# Mutational analysis of a minibinder against a GntR-family regulator

The target was a GntR-family transcriptional regulator from Actinomycetes, possibly a single domain of the protein. The site comprised an acidic, proline-containing loop near the N-terminus and a largely helical patch of small residues flanked by arginines.

Target sequence: MSLAIRIRDEDPTPPYEQLRAQIATAIVTGQLATGTRIPPVRQLARDLGVATGTVARAYKELEQAGLVSTGRGAGTRVTGTASTTSPDPLDALAEDFVARARALGSPDEAIREAVTSQLT

Starting 68-residue minibinder: GAREVYLIARRIYLETYGEYDRYMAQFYFNDIPPTPEDEAIVEAFEREVDRLWAVKIEALAAWERSLQ

All structures and changes in binding came from computation, not experiment. Each candidate was built from and compared with the best design so far, termed the reference. Mutations always refer to the binder.

## 1. Y17N/F27N

In binder helix 1, Tyr17 lay against target Ala51 and hydrogen-bonded to Thr54, while Phe27 made no lasting contact. The double mutation was a predicted improvement and became the reference. Asn17 only grazed the target and Asn27 stayed clear. Binder Asp21 gained a hydrogen bond to target Thr52, although binder Tyr20 and Tyr28 lost contacts. Neither mutation could be credited alone.

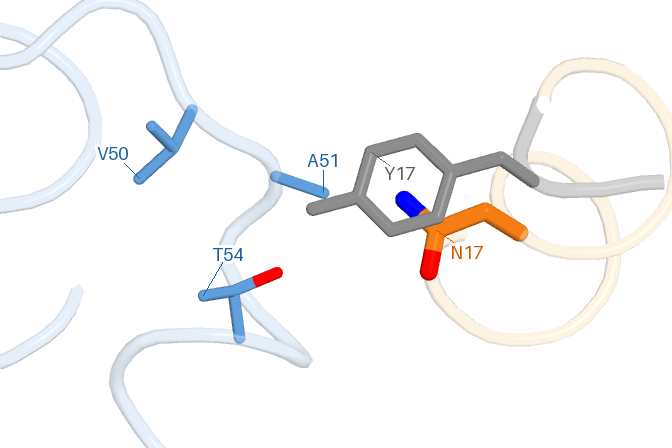
Y17N is shown with the old side chain gray, the new one orange, and target Val50, Ala51 and Thr54 blue. These views use one predicted model apiece and draw its polar contacts as dashes; the text counts only contacts that most of the models share.

## 2. D21T/L60K

Binder Asp21 touched target Ala51 and hydrogen-bonded to Thr52 and Gly53; in binder helix 2, Leu60 rested on target Glu10. This candidate was predicted to bind far more weakly than the reference. It had no reliable pose. Disruption of the aspartate's hydrogen bonds was a plausible cause, although L60K may have contributed.

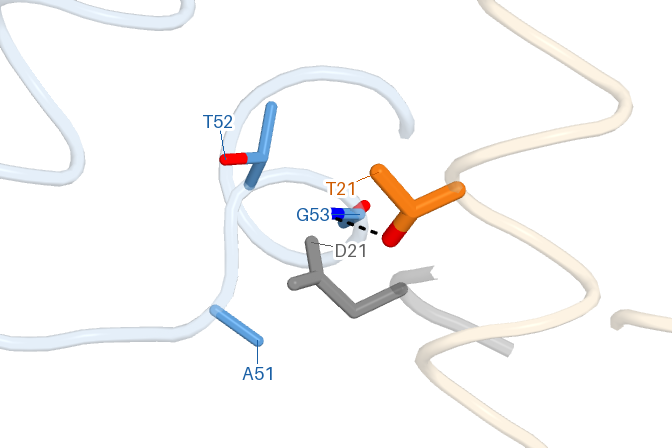
D21T is shown with target Ala51, Thr52 and Gly53.

## 3. D21Q

Binder Asp21, the partner of target Thr52 and Gly53, was next mutated alone. Once D21Q was introduced, modelled binding became much weaker. The binder could not be placed with confidence. Together with candidate 2, this suggested that a short carboxylate suited these hydrogen bonds better than a neutral amide or hydroxyl.

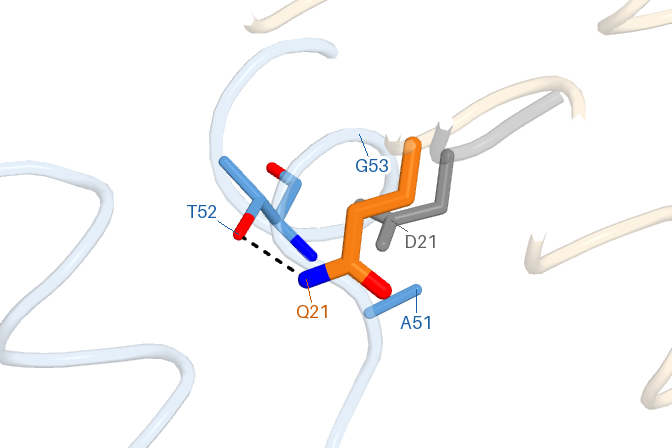
D21Q is shown with target Ala51, Thr52 and Gly53.

## 4. E46R/D50N

On binder helix 2, Glu46 formed salt bridges with target Arg57 and Lys60, and binder Asp50 paired with the same arginine. E46R/D50N seemed to diminish computed affinity sharply. No dependable pose emerged. Removing two acids and adding a positive charge probably disfavored this basic patch, though the two effects were not separated.

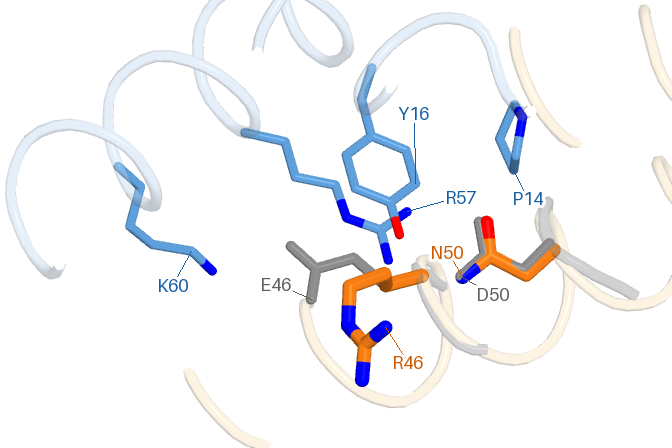
E46R/D50N is overlaid on the earlier pose, with target Pro14, Tyr16, Arg57 and Lys60.

## 5. K56M

Binder Lys56, in helix 2, held target Asp9 through a salt bridge and a backbone hydrogen bond. With K56M made, the binder was expected to bind far worse. Its position was unresolved. Methionine resembles lysine in length but lacks the charged amine, which likely anchored the acidic loop.

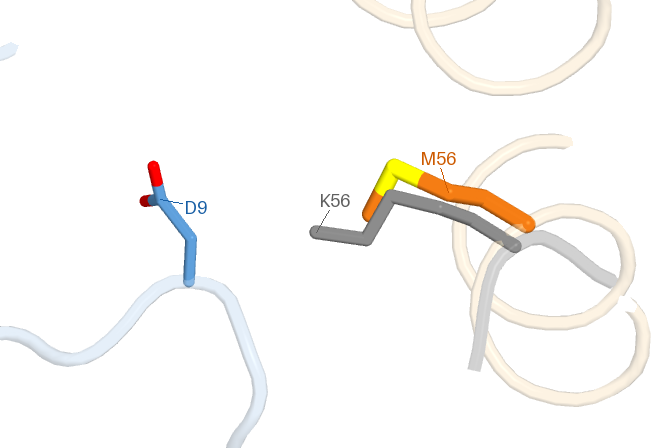
K56M is shown with target Asp9.

## 6. E46L

This mutation replaced binder Glu46, which bridged target Arg57 and Lys60, while retaining binder Asp50. Predicted affinity was classed as severely compromised. No trustworthy pose was obtained. The salt bridges may have mattered in this particular reference, or leucine's branched shape may have fitted poorly.

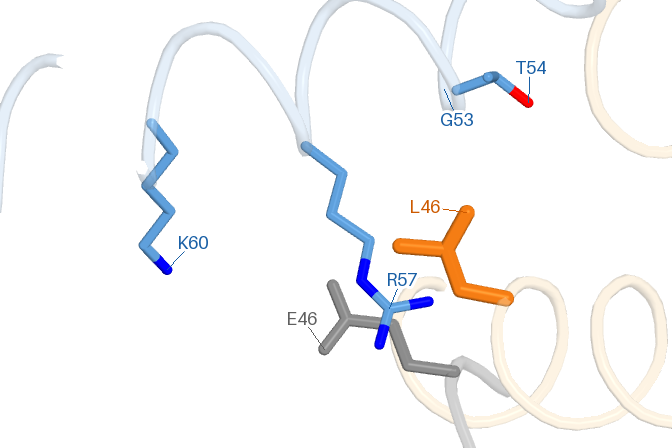
E46L is shown with target Gly53, Thr54, Arg57 and Lys60.

## 7. N27F/F29R

Binder Asn27 had no stable partner, whereas Phe29 leaned on target Val41 and Arg42. The pair registered as a computed improvement and was carried forward. The restored Phe27 made no steady contact, and Arg29 sat near target Arg42, a normally repulsive pairing. The benefit may have been indirect: binder Tyr20 regained its hydrogen bond to the target Gly53 backbone, and binder Tyr28 again met target Arg42 and Thr52. Binder Glu46 lost its bridge to target Lys60.

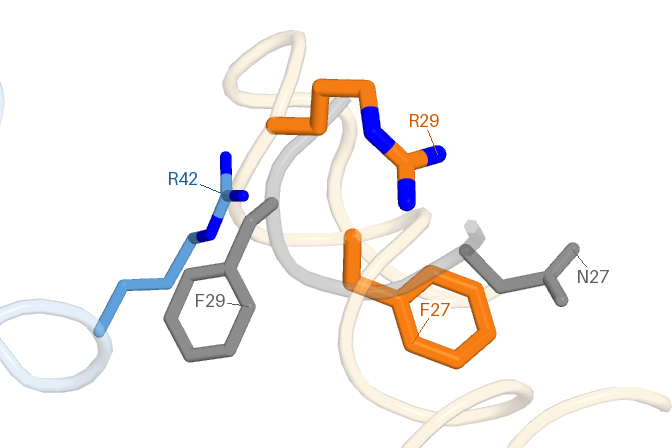
N27F/F29R is shown with target Arg42, the old binder overlaid on the new pose.

## 8. R29F/W53V

Binder Arg29 neighbored target Arg42. In binder helix 2, Trp53 covered target Asp9, Thr13, Pro14 and Pro15 and hydrogen-bonded to the backbone of Asp11 and Pro12. Against the reference, this candidate's predicted binding was far weaker. No convincing pose was found. Because Phe29 had been tolerated in earlier references, the likelier cause was valine's lack of a broad ring and a side-chain hydrogen-bond donor.

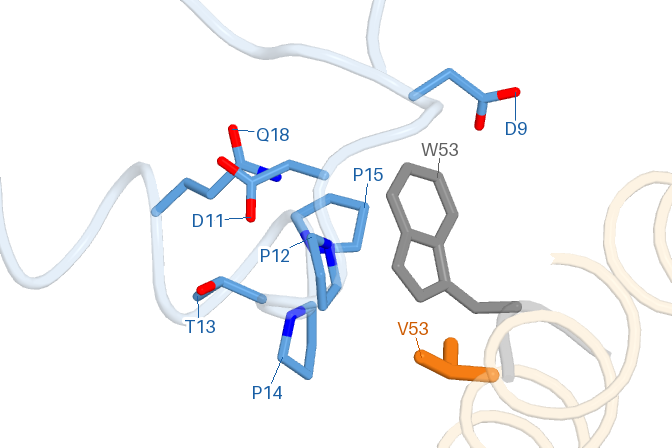
W53V is shown with target Asp9, Asp11, Pro12, Thr13, Pro14 and Pro15.

## 9. M24T

Binder Met24, in helix 1, lay over target Thr52 and Gly53. Once M24T was introduced, the design became a much tighter binder in the prediction, and the new reference. Thr24 kept both contacts and added a hydrogen bond to the Gly53 backbone, while binder Tyr20 settled against target Ala51. Glycine leaves its backbone accessible, which probably suited a short side chain bearing a hydroxyl.

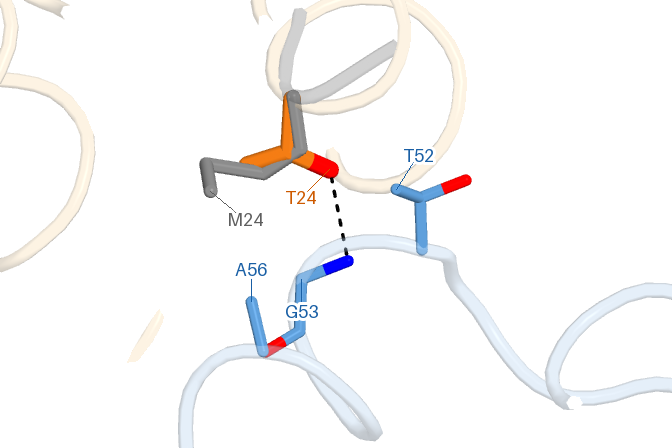
M24T is shown with target Thr52, Gly53 and Ala56.

## 10. E46D/S66E

Binder Glu46 now touched target Arg57 without a salt bridge, and binder Ser66, late in helix 2, had no regular contact. E46D/S66E seemed to leave predicted affinity intact, and the reference was retained. Asp46 still reached Arg57 and Glu66 remained unengaged, consistent with an essentially unchanged interface.

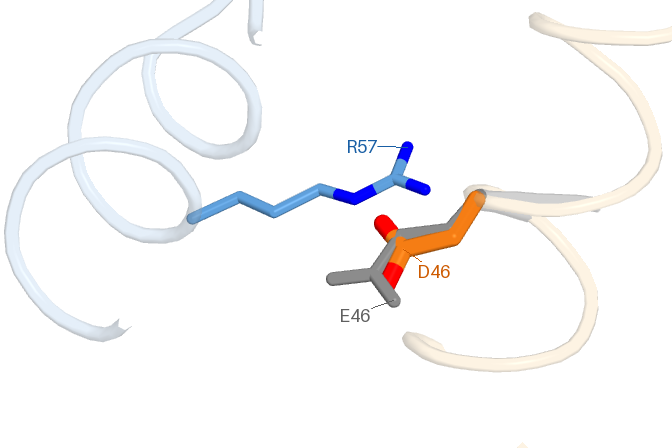
E46D is shown with target Arg57.

## 11. A25P/Y28R

In binder helix 1, Ala25 skimmed target Arg42 and Thr52, while binder Tyr28 nestled among target Val41, Arg42, Thr52 and Ala56. With both mutations made, the design was expected to bind far worse. Neither new residue held the target, and binder Thr24 lost its hydrogen bond; new polar contacts elsewhere did not compensate. Proline may have distorted the helix, arginine may have failed to replace the aromatic packing, or both.

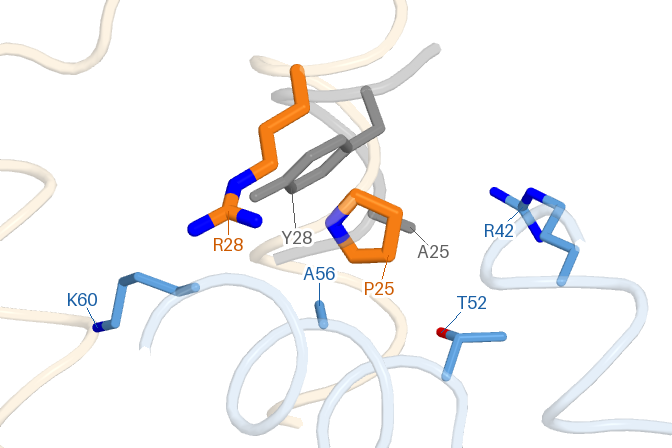
A25P/Y28R is shown with target Arg42, Thr52, Ala56 and Lys60, the old binder overlaid on the new pose.

## 12. Y20W

Binder Tyr20, in helix 1, contacted target Ala51 and Gly53 and hydrogen-bonded to the latter's backbone. Computed affinity fell into the strongly compromised class. Trp20 kept the packing and also reached target Thr54, but lost the hydrogen bond. The tyrosine hydroxyl apparently mattered more than additional ring surface.

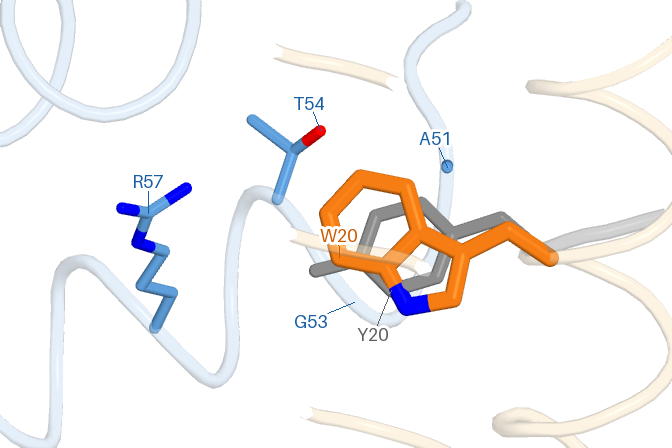
Y20W is shown with target Ala51, Gly53, Thr54 and Arg57.

## 13. E46F

Binder Glu46 rested against target Arg57. E46F registered no appreciable predicted change and was not adopted. Phe46 contacted target Tyr16 and Arg57, and the arginine's salt bridge moved from binder Asp50 to binder Glu43. Charge at position 46 thus appeared dispensable here. Leucine had been tested in a different reference, where Glu46 formed salt bridges, which might explain the contrast.

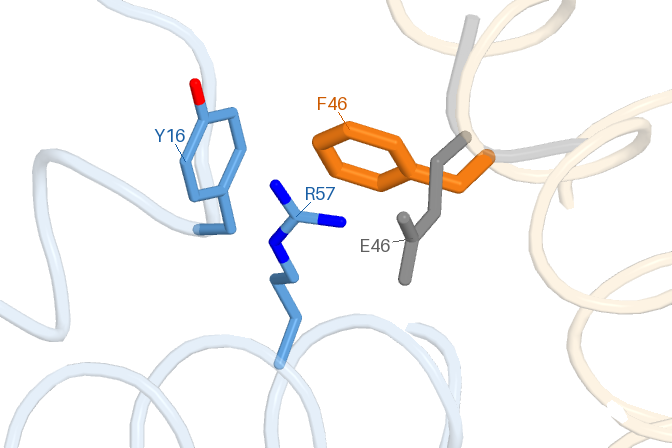
E46F is shown with target Tyr16 and Arg57.

## 14. K56Y

Binder Lys56 engaged both the carboxylate and the backbone of target Asp9. Relative to the reference, K56Y was modelled as binding much more weakly. Tyr56 scarcely reached Asp9, and binder Ile57 shifted from target Glu10 and Asp11 to Asp9. As with methionine, loss of the charged amine was the likely cause.

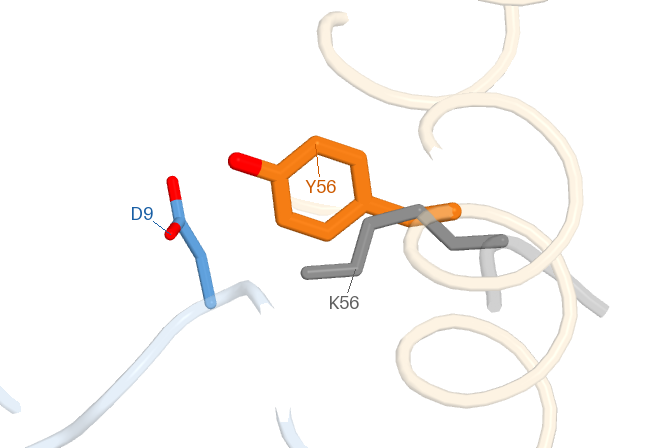
K56Y is shown with target Asp9.

## 15. T24A/R29D

Binder Thr24 touched target Thr52 and hydrogen-bonded to Gly53, while binder Arg29 lay against target Arg42. Once both were mutated, predicted binding became far weaker. Ala24 only brushed Gly53, and binder Tyr20 left target Ala51, although Asp29 formed a salt bridge with Arg42. Given candidate 9, losing threonine probably outweighed any benefit of this charge pairing, but neither mutation was tested alone.

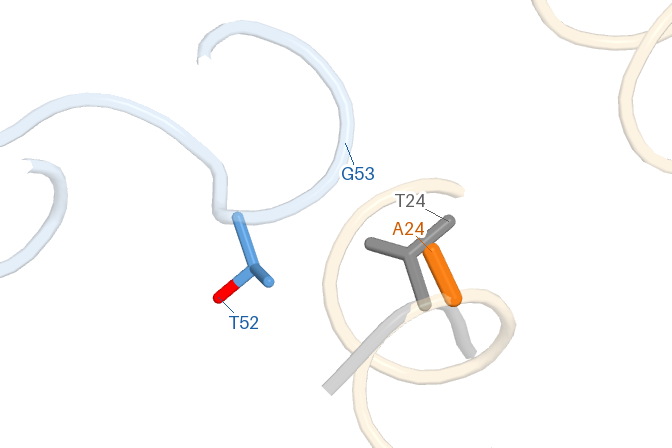
T24A is shown with target Thr52 and Gly53.

## 16. A25L

Binder Ala25 made only marginal contact with target Arg42 and Thr52. A25L seemed to leave computed affinity about the same and was not kept. Leu25 pressed against Arg42, and binder Glu46 gained a salt bridge to target Arg57. The contacts did not explain why these additions brought no gain.

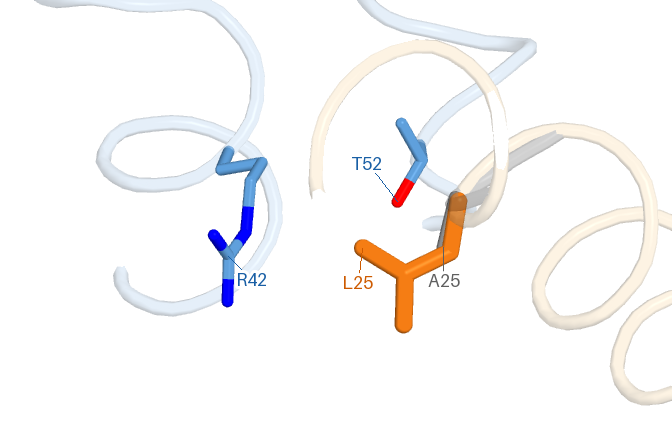
A25L is shown with target Arg42 and Thr52.

## Final design and target preferences

The best design was candidate 9, which carried Y17N/M24T/F29R and was predicted to bind far better than the start, with a confidently modelled interface.

Final sequence: GAREVYLIARRIYLETNGEYDRYTAQFYRNDIPPTPEDEAIVEAFEREVDRLWAVKIEALAAWERSLQ

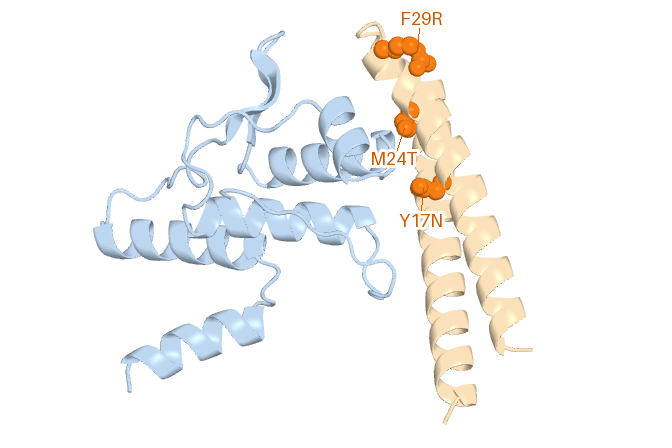
The final complex is shown with the target pale blue, the binder pale orange and side chains differing from the start as orange spheres.

On binder helix 1, the predictions favored precise hydrogen bonding to target Thr52 and Gly53, supplied by tyrosine at position 20, aspartate at 21 and threonine at 24. Binder Tyr28 added aromatic packing beside them. Binder Asn17 and Arg29 arrived in paired mutations, so their individual value remained uncertain.

On helix 2, the predictions favored tryptophan at 53 against the proline-containing loop and lysine at 56 opposite target Asp9. Binder Ile57 and Leu60 also lined that loop, and an acid, usually binder Asp50, paired with target Arg57. In the final background, position 46 tolerated aspartate or phenylalanine, and position 25 tolerated leucine.

The predictions disfavored tryptophan at 20, glutamine at 21, uncharged replacements at 56 and, in an earlier background, leucine at 46. Paired mutations also argued against shrinking residue 24 or 53, placing proline in helix 1, or introducing arginine at 28 or 46 near the target's basic residues.